The target is a MarR family DNA-binding transcriptional regulator from Actinomycetes: MRRGTRSAGDERELMMLLLGVLARLREHLDSAADDVGLSLPQAHTLLRLEQPQRMGELAGALHCEPSHVTAIADLLEASDLLERQSDPADRRAKRLVLTAKGTKLRERLLARLGEGFPVASELDAGQRDVLAELLREARDSSGD

The starting design is a 64-residue minibinder: SNYTYAEAEANFQLYLRLAKPFIRQFLTNARDRGRITDEEFEELLREAEEYFERDKEEYLARYQ

This is the structural model for those sequences.
């Protein structure tokens, strides 16, 4: 470990560690989706629907074209996981709302995501506190 | 997962839309605090992009 220096080598190592963690997180989400019988886009959509959303809002949140979101919604509706409802604020608009089945599946997905969560699940409570402090500092660096 | 190759590629692009800005922000902070030069920033950013490309190819290999 290089003592008290900041260098391109140190930053490269941190970057490579971050890249590895991101890859593990993506794999964890993909595995969790598969375990509940969903494709990754379906799982991501289900997670976003904790509250009802209009199609356009969901497309923005998923960074997807509206037609792609429509296809995902059609698949989830066919599986009885969501339904389209009239928006109380504008009867011409439709909202996507989870069914009871969809809500239960979302809860299973969240539980599965919490099992063996990469990095944090391998750390004891003290190590997680230190990691949390470091991450908050990194996020808030300009505000200090 | 029962994606076609094209669907898997689109899913990986969704991941990249979140992951690339995160890594760019990390490198930007390092540069702004004087830990790396502008030239080192561009070099590390290129290395990160190469990593993402290899990660994508490994991911997509599962859907061939």
């Amino acid at each position: 470990m290089r003592r008290g220096t900041r260098s391109a080598g140190d930053e490269r190592e941190l970057m490579m560690l971050l890249l590895g963690v991101l890859a593990r997180l993506r794999e964890h989400l993909d595995s969790a989706a598969d375990d509940v019988g969903l494709s990754l886009p379906q799982a991501h959509t289900l997670l976003r629907l904790e509250q009802p959303q209009r199609m356009g809002e969901l497309a923005g949140a998923l960074h997807c074209e509206p037609s792609h979101v429509t296809a995902i919604a059609d698949l989830l509706e066919a599986s009885d996981l969501l339904e389209r409802q009239s928006d109380p604020a504008d009867r011409r608009a439709k909202r996507l709302v989870l069914t009871a089945k969809g809500t239960k599946l979302r809860e299973r997905l969240l539980a599965r995501l919490g099992e063996g969560f990469p990095v944090a699940s391998e750390l004891d409570a003290g190590q997680r506190d230190v990691l949390a402090e470091l991450l908050r500092e990194a996020r808030d660096s300009s505000g200090d | 997962s029962n994606y076609t190759y094209a669907e898997a590629e689109a899913n990986f692009q969704l991941y990249l839309r979140l992951a690339k800005p995160f890594i760019r922000q990390f490198l930007t902070n390092a540069r702004d605090r004087g830990r790396i030069t502008d030239e080192e920033f561009e070099e590390l950013l290129r290395e990160a992009e190469e990593y993402f490309e290899r990660d994508k190819e490994e991911y997509l290999a599962r859907y061939q």

The site centres on a helical stretch of the target, where L14, M15, L18, L19 and L22 form a hydrophobic patch between the charged E11 and R12 at one end and R26, E27, D30 and D34 at the other. It continues over target residues L38 to H44 and the loop bearing H63 and C64. The binder covers the patch with F22, I23, F26 and L27 from its first helix and L44, A48, Y51 and F52 from its second.

Every structure and binding effect here is computed rather than measured. Each round edits the working design, meaning the best so far.

## Round 1: R35→Q

The edit under evaluation is R35→Q, and the result is predicted to bind about as tightly as the working design. In the loop between the binder's helices, either side chain rests against target E11, so the positive charge appears dispensable. R35 stays.

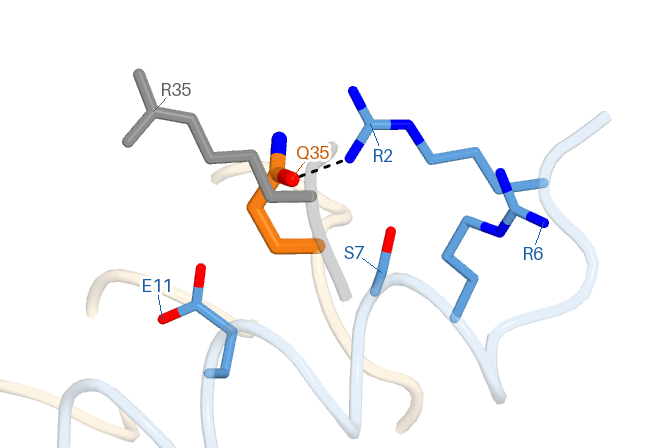
R35→Q, with the old side chain in gray, the new in orange, and target R2, R6, S7 and E11 in blue. These views use one predicted model apiece and draw its polar contacts as dashes; the text follows the consensus of the predictions, so the two can differ.

## Round 2: R33→Y

The R33→Y variant's modelled affinity seems about the same as the working design's. Arginine, late in the first helix, hydrogen-bonds to target S141, whereas tyrosine finds no lasting partner. A new salt bridge between binder R35 and target E11 may offset the loss. The edit is not kept.

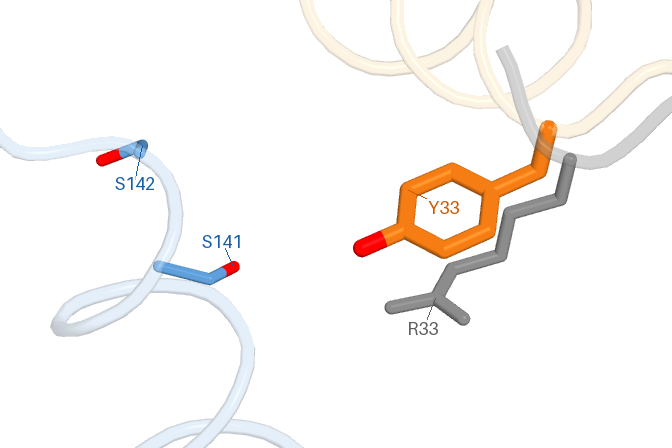
R33→Y beside target S141 and S142.

## Round 3: Y3→F

Adding Y3→F should leave predicted binding little different. In the binder's N-terminal loop, the ring still lies against target S39, but without its hydroxyl it cannot hydrogen-bond to the backbone of target L40. That bond apparently contributes little. Y3 stays.

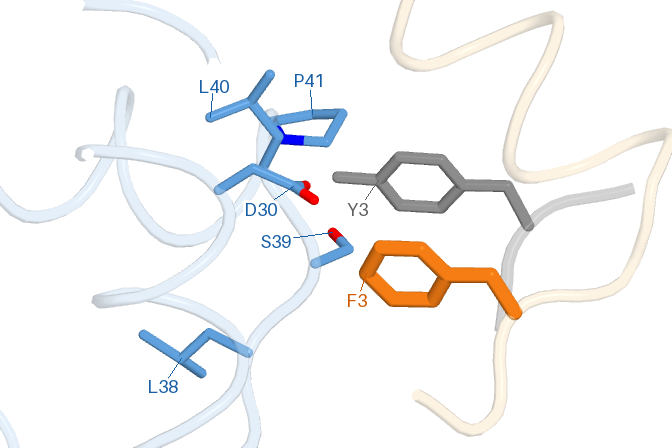
Y3→F with target D30, L38, S39, L40 and P41.

## Round 4: L14→K

Compared with the working design, L14→K in the binder's first helix produces roughly equivalent computed binding. Leucine only grazes target H44 and L62, and lysine only grazes target L62 and C64, so neither engages this surface much. Binder R17 also loses its hydrogen bond to the backbone of target H63. The edit is dropped.

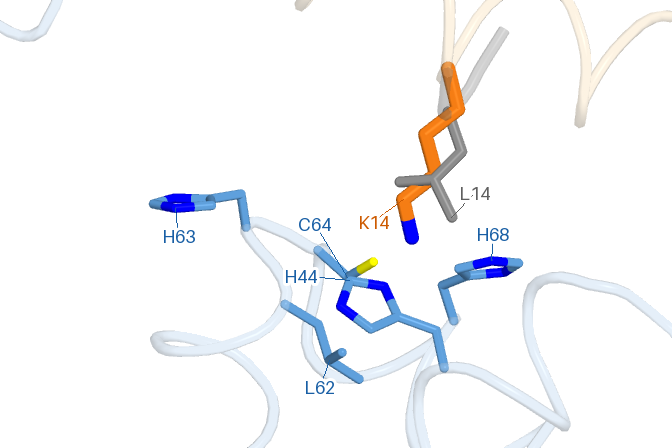
L14→K near target H44, L62, H63, C64 and H68.

## Round 5: F52→L

Here it is F52→L that is evaluated, and the variant is expected to bind about as tightly as the working design. Both side chains reach from the second helix to target L19, suggesting that this hydrophobic contact needs no aromatic ring. F52 is retained.

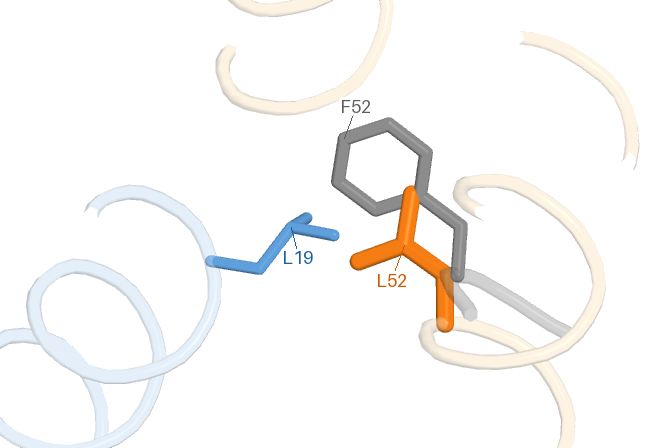
F52→L beside target L19.

## Round 6: Y51→F

Seemingly, Y51→F leaves predicted affinity level with the working design's. This second-helix ring keeps its contacts with target M16 and L19 and adds A23. Meanwhile binder D55 comes near the similarly charged target E27, which might cancel a small benefit. The working design is unchanged.

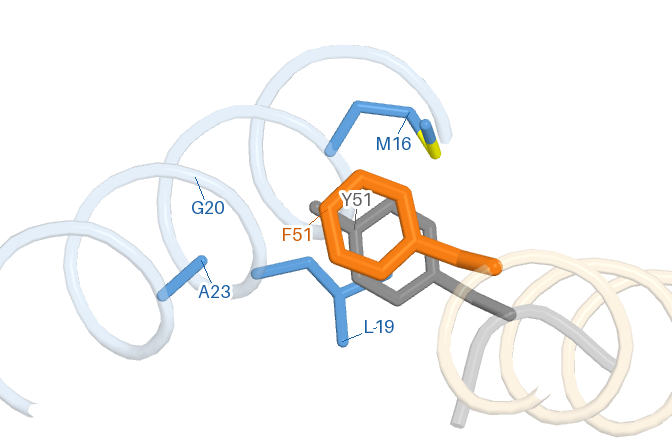
Y51→F with target M16, L19, G20 and A23.

## Round 7: R33→H

Putting R33→H into the binder should make little difference to modelled binding. As with tyrosine, the hydrogen bond to target S141 disappears and binder R35 pairs with target E11. Both replacements suggest that the interface can do without the bond to S141. R33 stays.

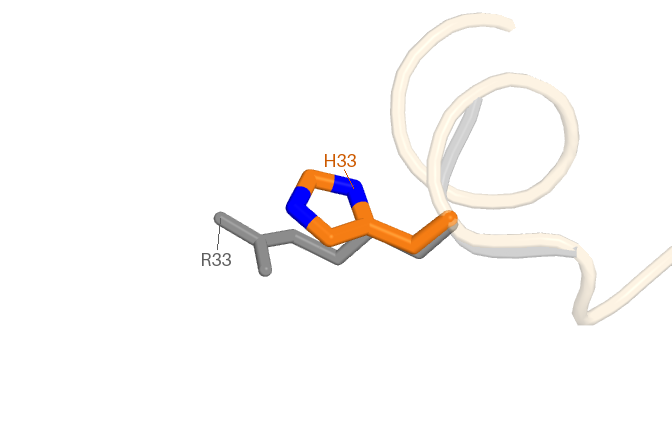
R33→H, with the old binder overlaid on the new pose and no target residue near enough to draw.

## Round 8: R35→Y

R35→Y produces predicted binding comparable to the working design's. Tyrosine keeps the contact with target E11 and also lies against target R6. With arginine, glutamine and tyrosine faring alike, this loop position looks permissive. The edit is set aside.

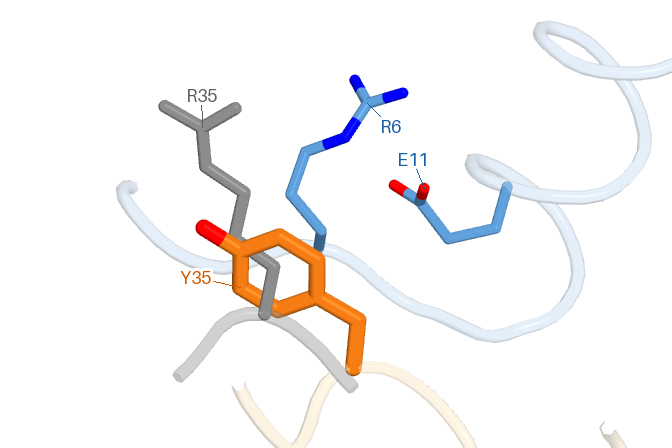
R35→Y with target R6 and E11.

## Round 9: Y3→R

The edit evaluated is Y3→R, and the result is predicted to bind more tightly than the working design. Tyrosine lies against target S39 and bonds to the L40 backbone. Arginine instead forms a salt bridge with target D30, hydrogen-bonds to the backbones of target D30 and L38, and leans on target D34. Elsewhere, binder S1 gains a hydrogen bond to target D34, and binder Y59 meets target D30.

The likely explanation is that arginine's long, positive side chain suits an acidic patch with accessible backbone carbonyls, offering interactions that neither aromatic ring can match. Y3→R is carried forward.

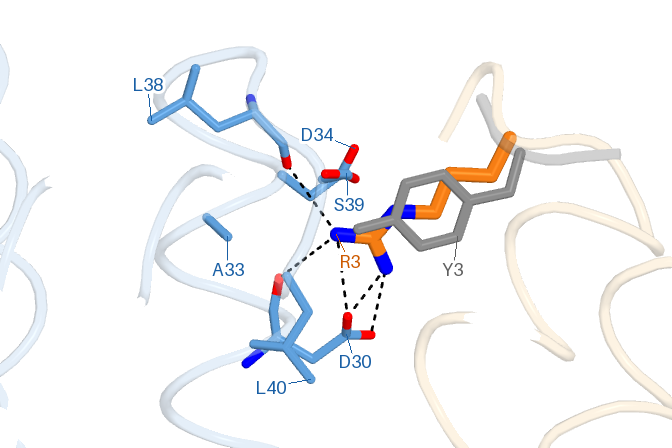
Y3→R, with the old binder overlaid on the new pose, among target D30, A33, D34, L38, S39 and L40.

## Round 10: Y51→F

With R3 now in place, the Y51→F variant's computed affinity seems about the same as the working design's. Phenylalanine again adds target A23 to M16 and L19. This time no new like-charge approach appears, so the simpler reading is that the extra contact is worth little. Y51 stays.

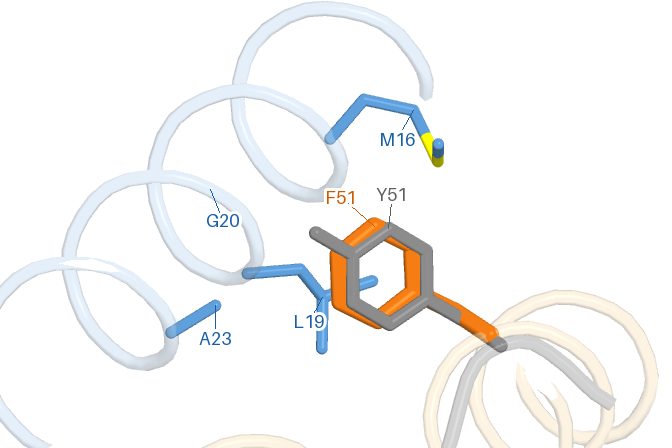
Y51→F beside target M16, L19, G20 and A23.

## Round 11: L27→A

Adding L27→A is expected to make binding no different to speak of. The shorter side chain on the first helix loses touch with target M15, while new contacts appear elsewhere, including binder L14 with target L40 and binder F26 with target E11. Other binder residues surround M15, which may explain the tolerance. The edit is not adopted.

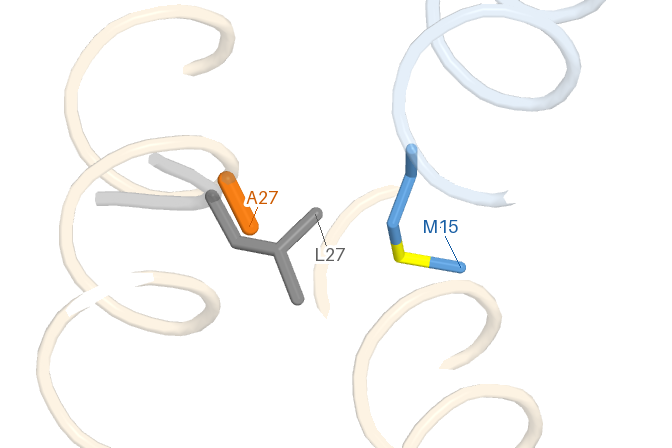
L27→A near target M15.

## Round 12: L27→G

Against the working design, L27→G produces essentially equivalent modelled binding. The contact with target M15 goes again, and binder R17 regains a bond to the target H63 backbone that lapsed in round 9. Even glycine, usually unfavorable in a helix, is tolerated, although this does not establish that the fold is equally stable. L27 remains.

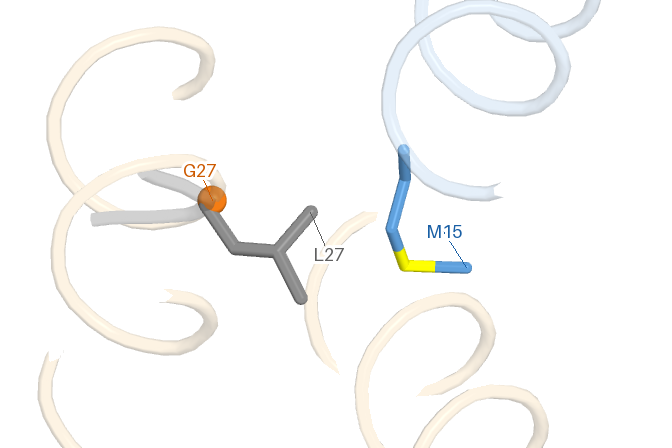
L27→G near target M15.

## Round 13: E49→D

It is E49→D that is tested, and the resulting binder is predicted to be about as tight as the working design. Neither side chain at this second-helix position keeps contact with the target, and the charge is conserved, so the interface probably senses little. E49 stays.

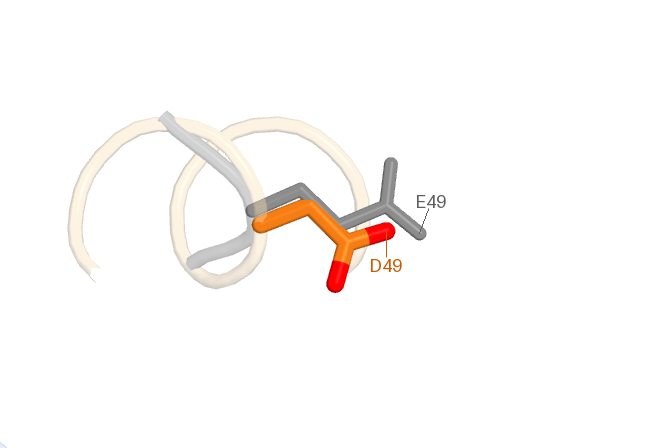
E49→D, with no target residue close enough to show.

## Round 14: S1→G

The S1→G variant's predicted affinity appears to match the working design's. Serine at the binder's N-terminus hydrogen-bonds to target D34, and glycine does so through its backbone, which may make a side chain unnecessary. S1 is retained.

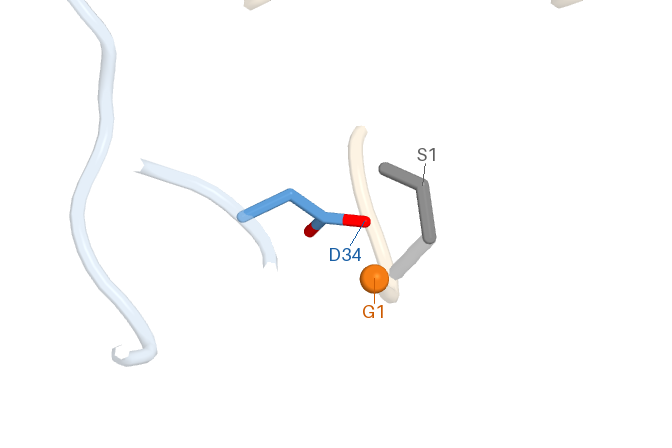
S1→G beside target D34.

## Round 15: Y15→I

Adding Y15→I should make predicted binding weaker. Tyrosine on the first helix lies across target L22 and R26. Isoleucine keeps R26 but trades L22 for target L40, which binder L14 now also touches. The short, branched side chain plausibly cannot replace a broad ring that spans from the hydrophobic patch to the arginine. The edit is rejected.

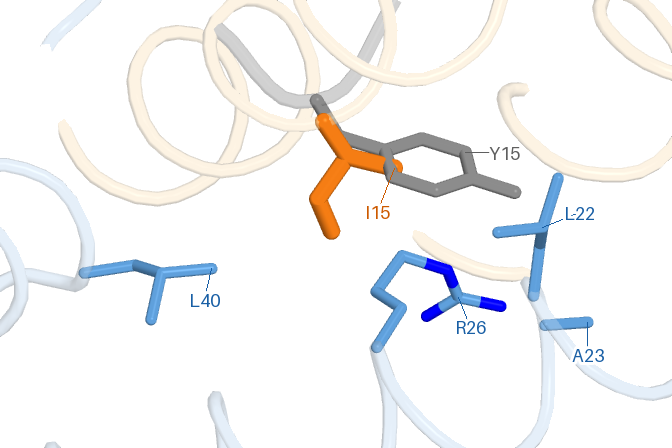
Y15→I with target L22, A23, R26 and L40.

## Round 16: L14→Y

L14→Y in the binder produces much tighter computed binding than the working design shows. Leucine, by this stage, rests only on target P41. Tyrosine fits against target L40, P41, H44 and C64 and hydrogen-bonds to H44, while binder R3 gains a salt bridge with target D34.

The ring seems to fill space that leucine and lysine leave open, with its hydroxyl supplying a polar partner for the histidine. L14→Y joins Y3→R in the working design.

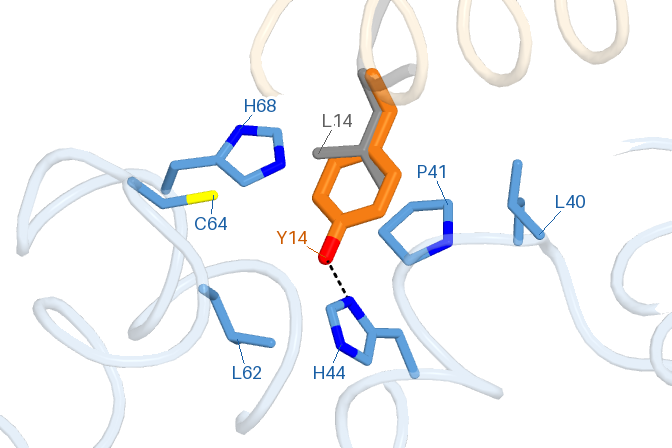
L14→Y among target L40, P41, H44, L62, C64 and H68.

## Round 17: Y14→K

The edit under test is Y14→K, and the result is predicted to bind far more loosely than the working design. Lysine retains only the contact with target P41. Binder N11 also loses its hydrogen bonds to target D30 and the L40 backbone, and binder L18 parts from target H63. This suggests that the rigid ring helps seat its neighbors in a way a flexible, charged chain cannot. Y14 stays.

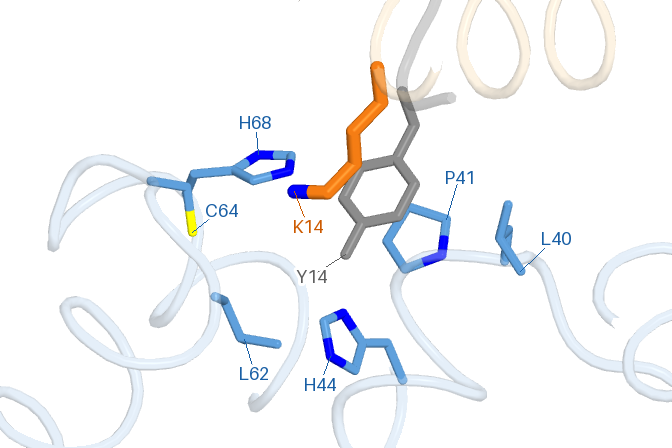
Y14→K among target L40, P41, H44, L62, C64 and H68.

## Round 18: R17→M

Seemingly, the R17→M variant's modelled affinity is about that of the working design. Arginine on the first helix now merely brushes target H63 and C64, whereas methionine settles against target H68. Binder D55 also approaches the negative target E27, but the contacts do not reveal whether these changes cancel or are simply minor. R17 is kept.

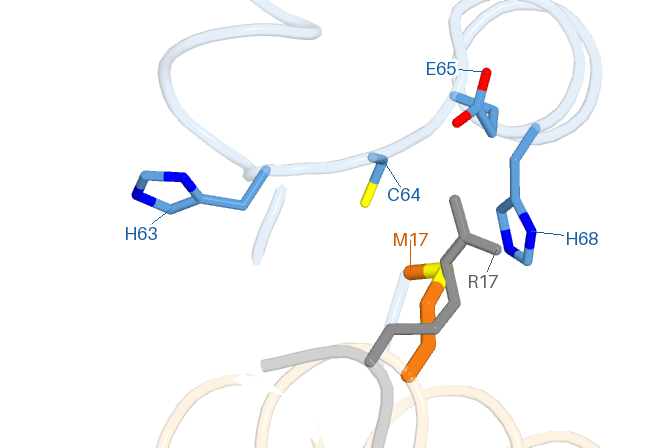
R17→M near target H63, C64, E65 and H68.

## Round 19: E40→K

Introducing E40→K should leave computed binding much the same. Either side chain on the second helix touches target A8, a nonpolar partner that is presumably indifferent to the charge reversal. Binder R35 gains a salt bridge with target E11, and binder E47 nestles against target R12 and M15, without evident benefit. The edit is not carried forward.

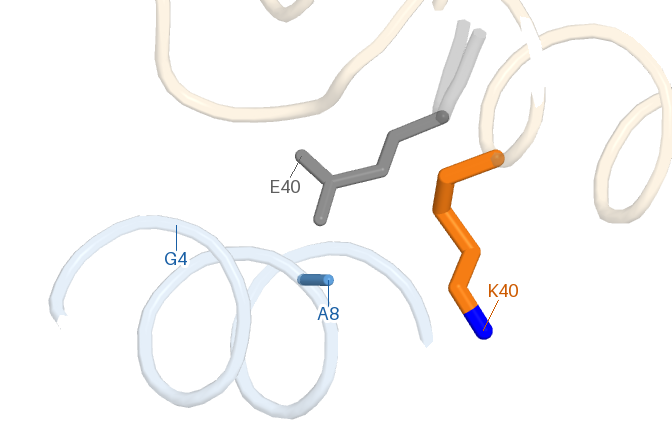
E40→K with target G4 and A8.

## The resulting design

The best design overall carries Y3→R/L14→Y and is predicted to bind far more tightly than the start, with a confidently modelled interface.

Its sequence is: SNRTYAEAEANFQYYLRLAKPFIRQFLTNARDRGRITDEEFEELLREAEEYFERDKEEYLARYQ

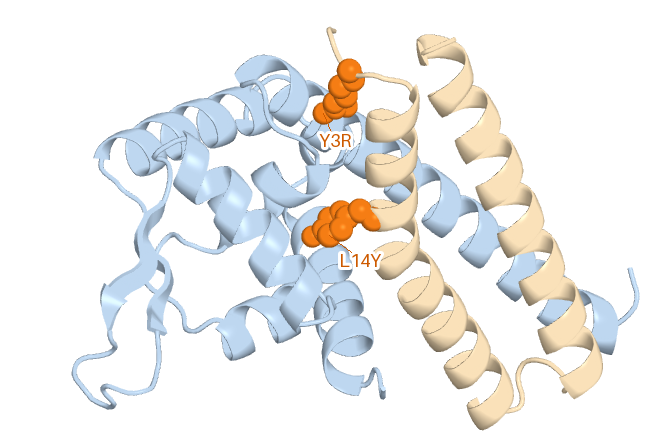
The final complex, with the target in pale blue, the binder in pale orange and the Y3→R/L14→Y side chains as orange spheres.

The predictions favor a binder that covers the target's hydrophobic helix and also grips the surface beyond it. Above all, they favor tyrosine at binder position 14, fitted against target L40, P41, H44 and C64 and hydrogen-bonded to H44. The shares of ring and hydroxyl remain unseparated. They also favor arginine at binder position 3, facing target D30 and D34, and tyrosine at position 15, spanning target L22 and R26.

Binder F22, I23, F26, L44 and A48 supply nonpolar cover for target L14 to L22, while binder E47, D55 and R62 pair with target R12, R26 and E27, respectively. These positions are never edited, so the case for keeping them rests on modelled contacts alone. Binder positions 51 and 52 accept the similar hydrophobic side chains tried, and positions 1, 17, 27, 33, 35, 40 and 49 tolerate their edits without gain.

What the predictions advise against is giving up the ring at binder position 14 for lysine or leucine, replacing the ring at 15 with isoleucine, or leaving an uncharged aromatic at 3, where arginine can engage the target's acidic patch.